The starting design is a nanobody modelled against an Xcc1710-like domain-containing protein from Pseudomonadota.

Target: MKFTLDADQGVNLIRSYARGEVRIGERVVQSNCIVSADAVITDWSPLRPADLEIEHLEPIFRLEPQVVLLGTGATQLFPARHVRAAFIERGIGLEAMDLGAACRTFNILVQEGRRVAAALFLE

Starting design: QVQLQESGGGLVQPGGSLRLSCAASGDTPSLVGTGWYRQSPGKQRELVATINSRGRTRHVYSVKGRFTISRENAKNAWYLQMNSLKPEDTGVYYCHAYSIRIRESWGQGTQVTVSS

Computed backbone of the complex, before any changes:
């Protein structure tokens, strides 16, 4: 008898994270990516947080998040002023933190029912 | 500040059971999410289970049906009941809590060893 699959369907859960890799459900992702409750975007082009430009934010904004977690790799990096301004003018919260913290915070906030997106730099 | 203290780890044979406990102290009314992570030798820290203040749980697939997370809000505690333990469950188990104001808090870890 099978009781249990309804907890997994349609809502992403970041199982593990390491330099160069995150595991989302049963999917292994090895490139910088954007994760929401129901989407994983893997063709995201910026290599480092310092390379973020306004054009890179559009895939994030299309998810219509209330808050964005920016996982900046091994250590927390502060996003550039023009990046922060783009989130402010749209009324979207932006929190920068290391990769592990972003993954763990994502798991909590998505369970609370918040519209959260995690933009993850794996390096 | 929130301080977390794990207990209940130990050595157990395959097929056995353990119950881990996490007790929180300090600014506990601010906690919104809680859970357990584990780290096996040579592997990355990974999620085991989460539980929110309303009792909604998520378990990773590898532990579903064997592990159950629970939470006692009045005691500021949450638990991991681990049944049908396997050698691959061996690792250090960390309790984890999150609040908007304080962000993450971690326990120091408790060792779980499953071996014959």
């Amino acid at each position: 008898m099978k009781f249990t699959l309804d907890a997994d369907q349609g809502v992403n859960l970041i199982r593990s994270y390491a330099r160069g890799e995150v595991r989302i459900g049963e999917r292994v992702v090895q490139s910088n990516c954007i994760v929401s409750a129901d989407a994983v975007i893997t063709d995201w082009s910026p290599l480092r947080p310092a390379d973020l430009e306004i054009e890179h934010l559009e895939p994030i904004f299309r998810l219509e998040p209330q808050v964005v977690l920016l996982g900046t790799g091994a250590t927390q990096l502060f996003p550039a002023r023009h990046v922060r301004a783009a989130f402010i003018e749209r009324g979207i919260g932006l929190e920068a933190m290391d990769l592990g913290a972003a993954c763990r915070t994502f798991n909590i906030l998505v369970q609370e029912g918040r519209r959260v997106a995690a933009a993850l730099f794996l390096e | 500040q929130v301080q977390l203290q794990e207990s209940g780890g130990g050595l157990v044979q395959p097929g056995g059971s353990l119950r881990l406990s996490c007790a929180a102290s300090g600014d506990t009314p601010s906690l919104v999410g809680t859970g357990w992570y584990r780290q096996s030798p040579g592997k990355q820290r990974e999620l085991v289970a989460t539980i929110n203040s309303r009792g909604r749980t998520r378990h990773v697939y590898s532990v579903k049906g064997r592990f159950t997370i629970s939470r006692e809000n009045a005691k500021n505690a949450w638990y991991l009941q681990m049944n049908s333990l396997k050698p691959e469950d061996t690792g250090v188990y960390y309790c984890h809590a999150y609040s908007i104001r304080i962000r993450e808090s971690w326990g120091q870890g408790t060792q779980v060893t499953v071996s014959s």

Numbering runs sequentially along each chain, without an antibody scheme. The binder's CDR2 and CDR3 lie against a target helix bearing Arg104, Ile108, Gln111 and Glu112, while framework Leu47 pairs its backbone with the target's Arg15 strand. Every structure and outcome here comes from a computed prediction, with nothing measured. Each round makes swaps in the template, the best design so far.

## Round 1

In the binder's CDR2, Ile51 grazes target Gln111, and Arg56 hydrogen-bonds to it through its own backbone. Would you expect Ile51Tyr + Arg56Ala to loosen the binder's hold?

Result: Yes, the predicted hold loosens. Ala56 keeps the backbone bond, and Tyr51 finds no stable partner. Binder Thr50, Asn52 and Arg58 each lose a hydrogen bond, perhaps outweighing the new ones that form.

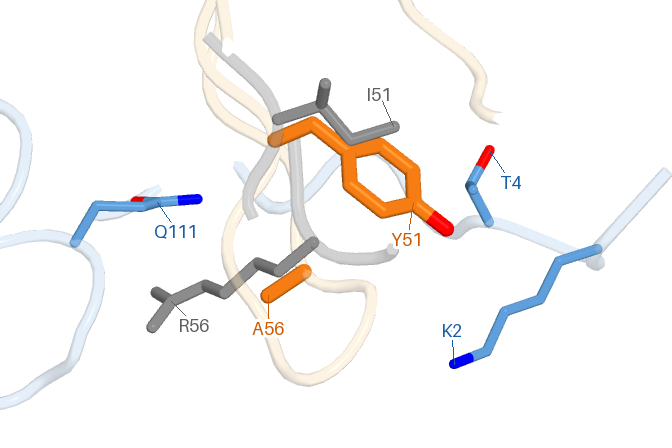
Ile51Tyr + Arg56Ala near target Lys2, Thr4 and Gln111, with old side chains gray, new ones orange and target residues blue. Here and below, any dashes link polar atoms that lie close in one sampled model; the discussion ignores those that don't recur across predictions.

## Round 2

CDR3's Arg103 forms a salt bridge with target Glu95. You need a binder at least as good as the template. Does Arg103Tyr clear that bar?

Result: No, it is predicted to fall far short, with no reliable placement on the target. Uncharged tyrosine cannot preserve the bridge, which may contribute.

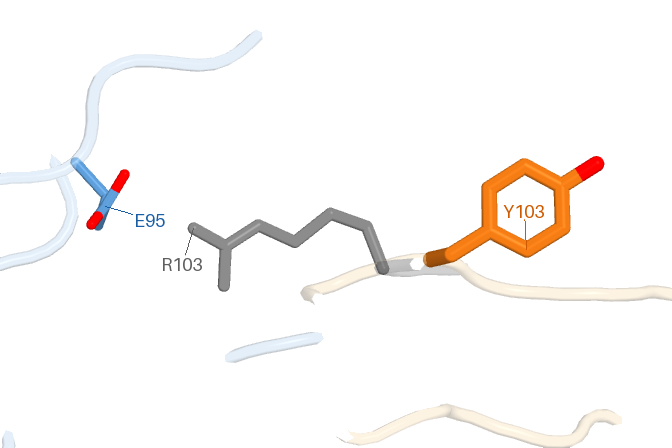
Arg103Tyr with target Glu95.

## Round 3

CDR2's Thr50 hydrogen-bonds to target Gln111. If Thr50Arg were built, would it beat the template?

Result: Probably not; it is expected to bind far worse, and its position is uncertain. A long, charged side chain probably fits badly this close to the helix.

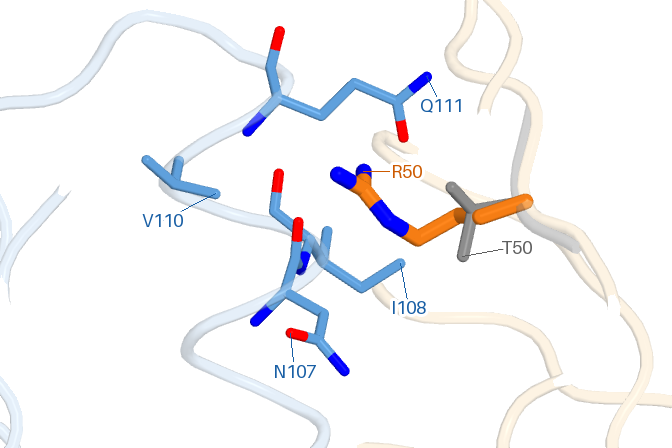
Thr50Arg overlaid on the template's pose, with target Asn107, Ile108 and Gln111.

## Round 4

Binder Ile51 only brushes target Gln111. Should Ile51Leu weaken the hold?

Result: No, the modelled hold is about the same. Leucine makes no lasting contact, suggesting this side chain offers the interface little directly. The template stays.

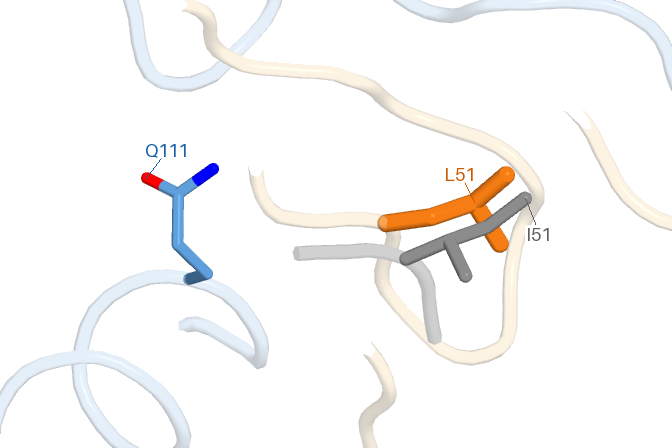
Ile51Leu with target Gln111.

## Round 5

CDR1's Val32 and Gly33 skim target Ile108, Val32 also reaches Glu112, and binder Arg103 pairs with target Glu95. Does Val32Asp + Gly33Leu + Arg103Pro at least match the template?

Result: No, the prediction is far worse, with no dependable pose. An acid beside Glu112, crowding at binder position 33 or proline's constraint on CDR3 could each be responsible.

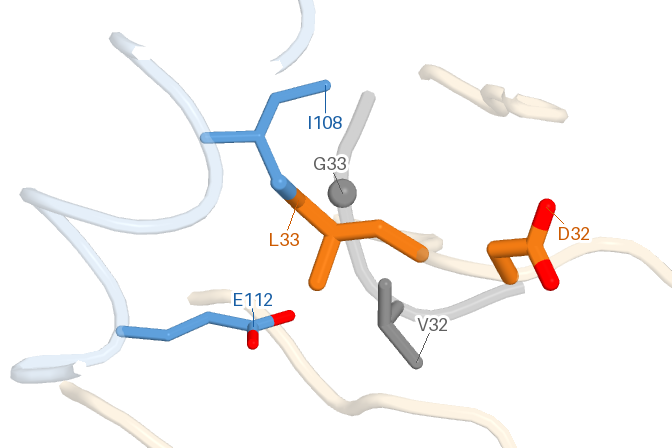
Val32Asp + Gly33Leu with target Ile108 and Glu112.

## Round 6

CDR2's Asn52 hydrogen-bonds to target Glu112. CDR3's Glu104 rests on target Ala101 and forms a salt bridge with target Arg104. Would Asn52His + Glu104Trp outdo the template?

Result: Probably not; predicted binding is far poorer, and the docking is unresolved. Replacing an arginine's charge partner with a bulky ring is a plausible cause, though the histidine may share the blame.

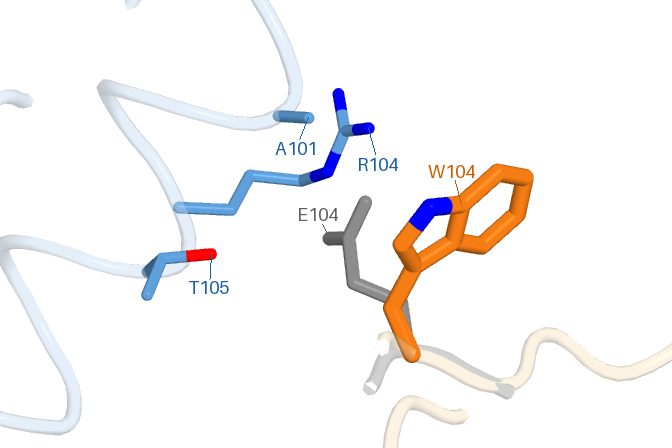
Glu104Trp overlaid on the template's pose, with target Ala101, Arg104 and Thr105.

## Round 7

CDR2's Arg58 bonds to the target backbone at Ala7 and Val11 and lies against Leu13 and Gln111. Binder Arg103 and Glu104 both form salt bridges. Would you expect Arg58Leu + Arg103His + Glu104Gln to loosen the hold?

Result: Yes, greatly, in a prediction that yields no trustworthy pose. The swaps remove charged anchors together, so their separate costs are unknown.

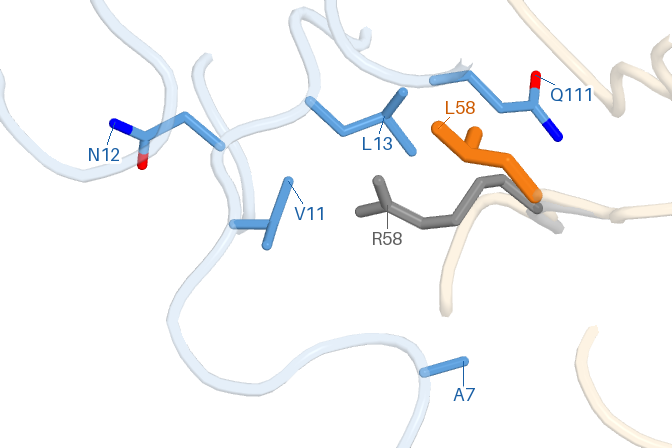
Arg58Leu overlaid on the template's pose, with target Ala7, Val11, Leu13 and Gln111.

## Round 8

CDR2's Ser53 has no regular partner, while CDR3's Tyr98 covers target Thr105 and Ile108. Is Ser53Gly + Tyr98Lys at least as good as the template?

Result: No, it is computed to be far weaker and has no clear placement. Lysine's charge probably suits this largely nonpolar patch poorly, although glycine could also unsettle CDR2.

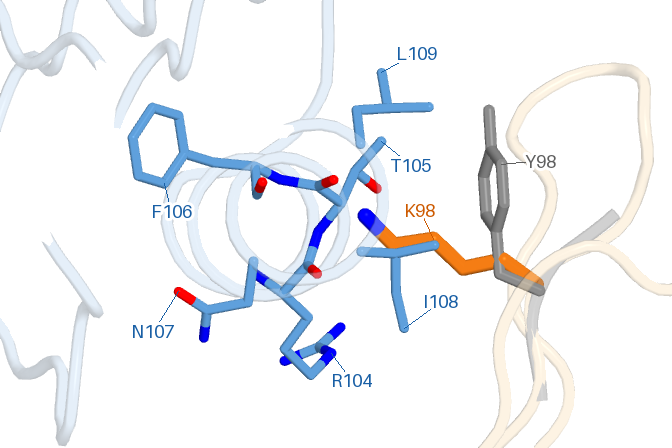
Tyr98Lys overlaid on the template's pose, with target Arg104, Thr105, Ile108 and Leu109.

## Round 9

Binder Tyr98 sits on target Thr105 and Ile108. If built, would Tyr98Leu bind better than the template?

Result: Most likely, yes, according to the prediction. Leucine keeps both contacts and reaches target Leu109, suggesting a snug hydrophobic fit. Binder Tyr37 gains a hydrogen bond to target Asn107, while Arg103 gives up its salt bridge. This variant becomes the template.

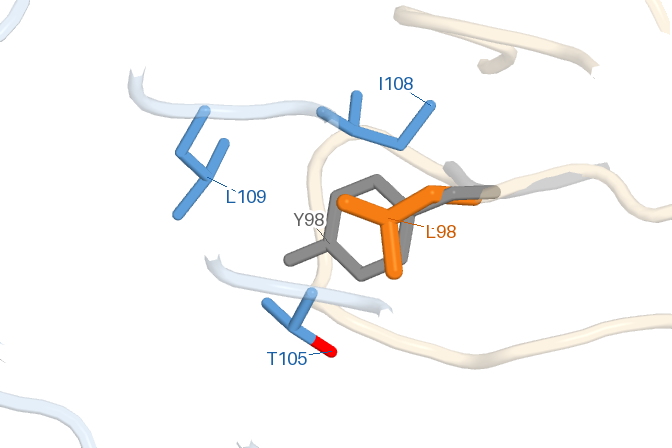
Tyr98Leu with target Thr105, Ile108 and Leu109.

## Round 10

Binder Gly33 makes only glancing contact with target Ile108. Would Gly33Tyr slacken the hold?

Result: Yes, the modelled hold weakens. The ring meets target Ile108, Leu109 and Glu112, but the binder shifts, and framework Tyr37, Gln44 and Leu47 lose contacts. The ring apparently needs more room than this pose allows.

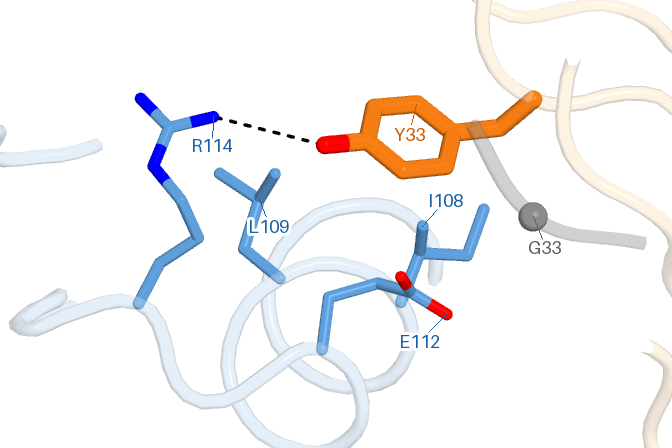
Gly33Tyr with target Ile108, Leu109, Glu112 and Arg114.

## Round 11

Binder Thr50 hydrogen-bonds to target Gln111; binder Asn52 now bonds to that residue's backbone and leans on Glu112. Does Thr50Ile + Asn52Gly meet the template's standard?

Result: Yes, and it is predicted to surpass it. Ile50 nestles against target Leu13, Asn107, Ile108 and Gln111, Gly52 keeps only faint contact, and binder Arg58 now bonds to Gln111. Better nonpolar packing may repay the lost hydrogen bonds, though neither swap is tested alone. Both join the template.

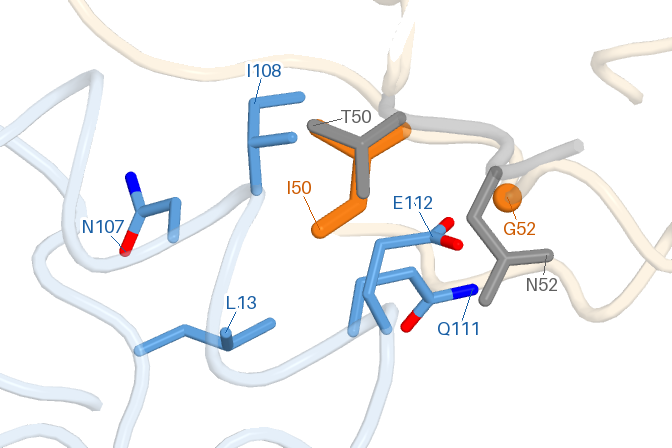
Thr50Ile + Asn52Gly with target Leu13, Asn107, Ile108, Gln111 and Glu112.

## Round 12

Binder Val32 now rests on target Glu112, CDR1's Thr34 grazes target Ile108, and binder Leu98 covers Thr105 and Ile108. Would Val32Leu + Thr34Val + Leu98Tyr beat the template?

Result: Probably not; they are predicted to be about even. The new side chains keep the same partners. Binder Arg103 regains its salt bridge while Ile50 and Ile102 lose some packing, possibly an even trade. The template stays.

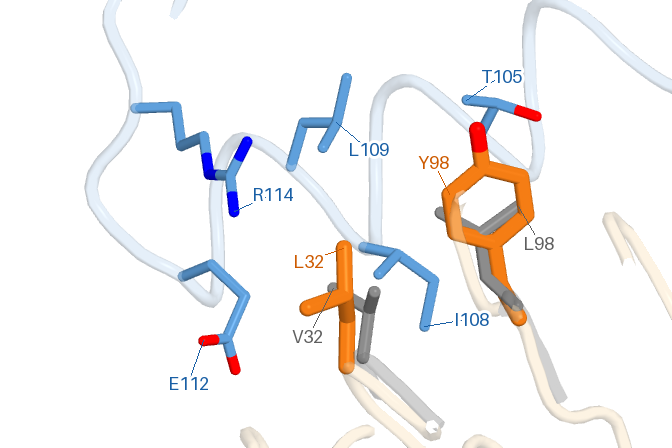
Val32Leu + Leu98Tyr with target Thr105, Ile108 and Glu112.

## Round 13

Binder Gly33 brushes target Ile108. Binder Arg58 spans target Ala7, Val11 and Leu13 and bonds to Gln111. Should Gly33Tyr + Arg58Gln loosen the hold?

Result: Yes, the expected hold is far weaker, with no convincing pose. Tyr33 was already unfavorable in an earlier template, and losing arginine's reach may compound that.

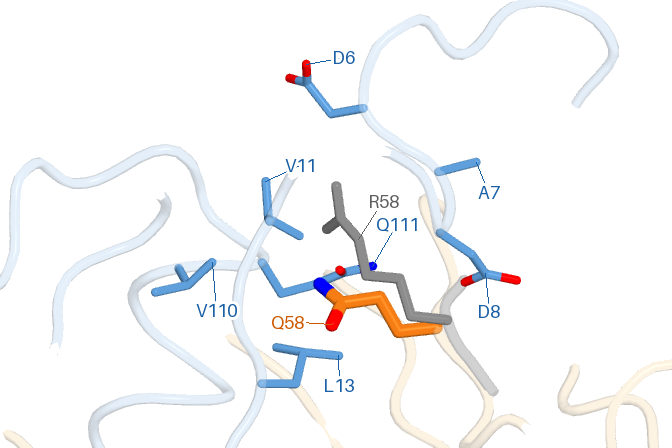
Arg58Gln overlaid on the template's pose, with target Ala7, Val11, Leu13 and Gln111.

## Round 14

Binder Leu98 lies on target Thr105 and Ile108. Can Leu98Tyr alone equal the template?

Result: No, it falls short in the prediction. Tyrosine keeps those partners and binder Arg103's bridge returns, but binder Ile102 leaves target Glu95, Met97 and Thr105. Leucine seems to let this CDR3 settle closer.

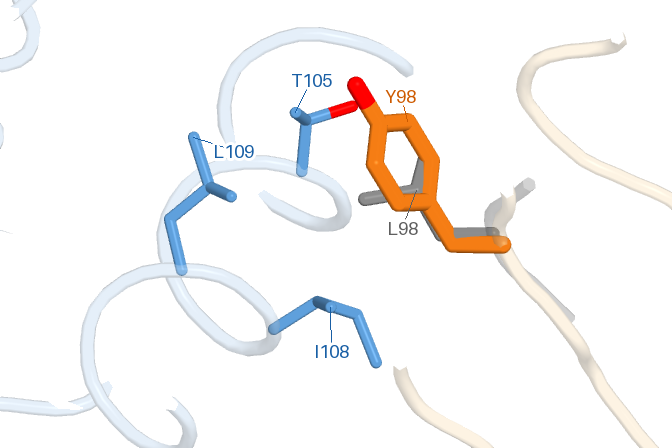
Leu98Tyr with target Thr105, Ile108 and Leu109.

## Round 15

Binder Val32 touches target Glu112, and binder Glu104 meets target Ala101 and pairs with target Arg104. If built, would Val32Tyr + Glu104Leu improve on the template?

Result: Probably not; computed binding is far worse, and the placement is doubtful. Every variant replacing Glu104 has fared this way, which points to its salt bridge, but each also carries other swaps.

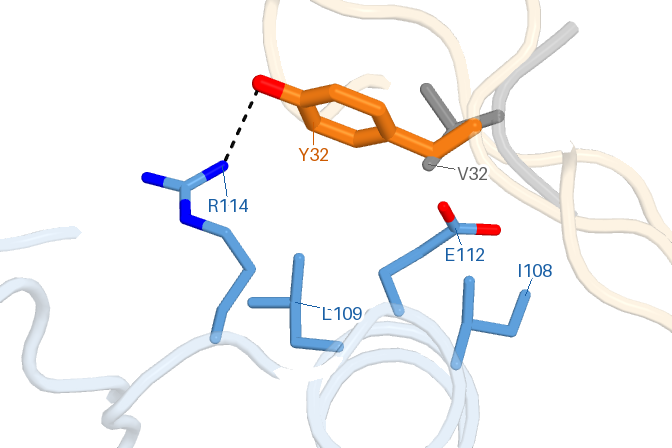
Val32Tyr with target Ile108, Leu109, Glu112 and Arg114.

## Round 16

Binder Val32 meets target Glu112, Gly33 skims target Ile108, and Leu98 covers target Thr105 and Ile108. Would you expect Val32Leu + Gly33Ala + Leu98Tyr to loosen the hold?

Result: No, the predicted hold tightens. Leu32 adds contact with Ile108, and Tyr98 keeps the same partners. Ala33 fits against target Ile108, Gln111 and Glu112, bonding to Glu112 through its backbone, and framework Glu46 and Ser62 engage target Arg15. Comparison with round 12 suggests that alanine's methyl fills a small gap, but that variant also carried Thr34Val, so the credit is uncertain. All three swaps enter the template.

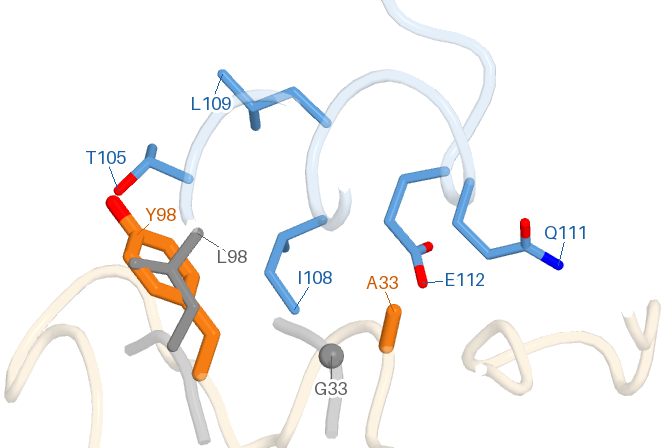
Gly33Ala + Leu98Tyr with target Thr105, Ile108, Gln111 and Glu112.

## Round 17

Binder Ile50 sits against target Asn107, Ile108 and Gln111. Is Ile50Leu at least the template's equal?

Result: No, it is predicted to be far worse, with no secure pose. The residues are isomers, so shape probably matters: isoleucine, like the original threonine, branches next to the backbone, whereas leucine branches farther out.

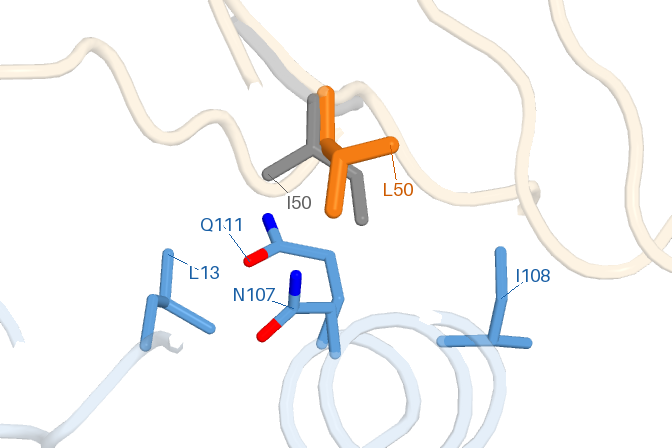
Ile50Leu overlaid on the template's pose, with target Leu13, Asn107, Ile108 and Gln111.

## Round 18

Binder Leu32 contacts target Ile108 and Glu112, Ile50 contacts target Asn107, Ile108 and Gln111, and CDR2's Thr57 grazes Gln111. Would Leu32His + Ile50His + Thr57His beat the template?

Result: Probably not; it is modelled as far weaker. His50 bonds to target Gln111, and His57 to the target backbone from Leu5 to Ala7. However, His32 loses Ile108, and binder Ala33 parts from Gln111 and Glu112. The new bonds apparently cannot replace a close fit to the helix.

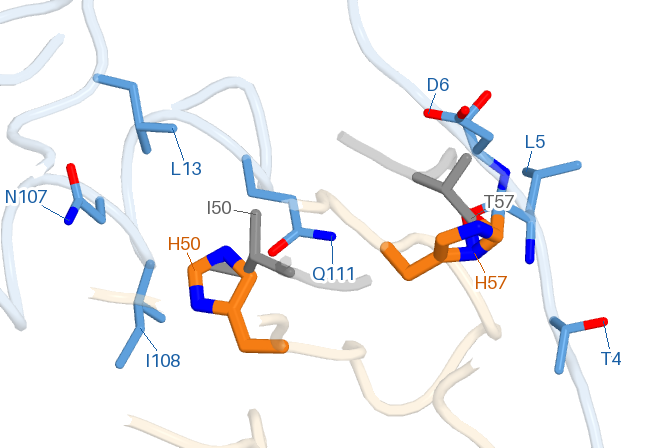
Ile50His + Thr57His with target Thr4, Leu5, Asp6, Asn107, Ile108 and Gln111.

## What the target wants

The best design comes from round 16 and differs from the start by Val32Leu + Gly33Ala + Thr50Ile + Asn52Gly. Its predicted binding is far better, and its interface is modelled with confidence.

Final design: QVQLQESGGGLVQPGGSLRLSCAASGDTPSLLATGWYRQSPGKQRELVAIIGSRGRTRHVYSVKGRFTISRENAKNAWYLQMNSLKPEDTGVYYCHAYSIRIRESWGQGTQVTVSS

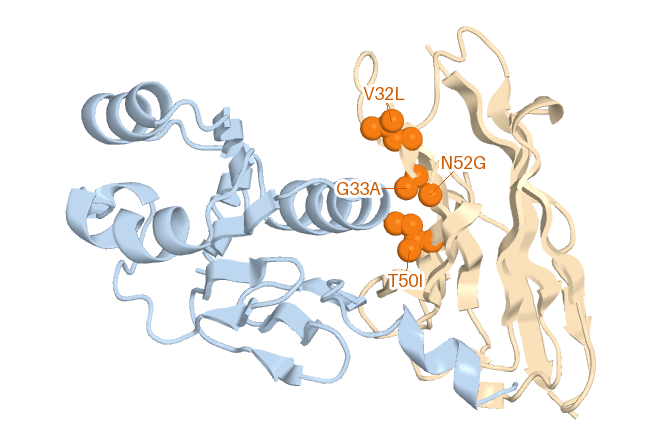
The final complex, with the target pale blue, the binder pale orange and side chains differing from the start as orange spheres.

The predictions favor closely fitted nonpolar side chains around target Ile108: leucine at binder position 32, small alanine at 33, and isoleucine at 50 with glycine at 52. Binder position 98 depends on context. Leucine wins the direct comparisons, yet tyrosine serves in the best design.

Around that core, they favor keeping binder Arg58 against target Gln111 and Leu13, and binder Glu104 paired with target Arg104, although neither was changed alone. Binder Arg103 also looks worth keeping, even though its bridge to target Glu95 comes and goes. Framework Tyr37 and Trp106 flank target Arg104, and Glu46 and Leu47 hold target Arg15, but none was varied.

The predictions disfavor tyrosine at binder positions 33 and 103, and arginine or even leucine at 50. With less certainty, they also warn against charge at 32 or 98, and against gaining hydrogen bonds at the expense of the fit to the helix.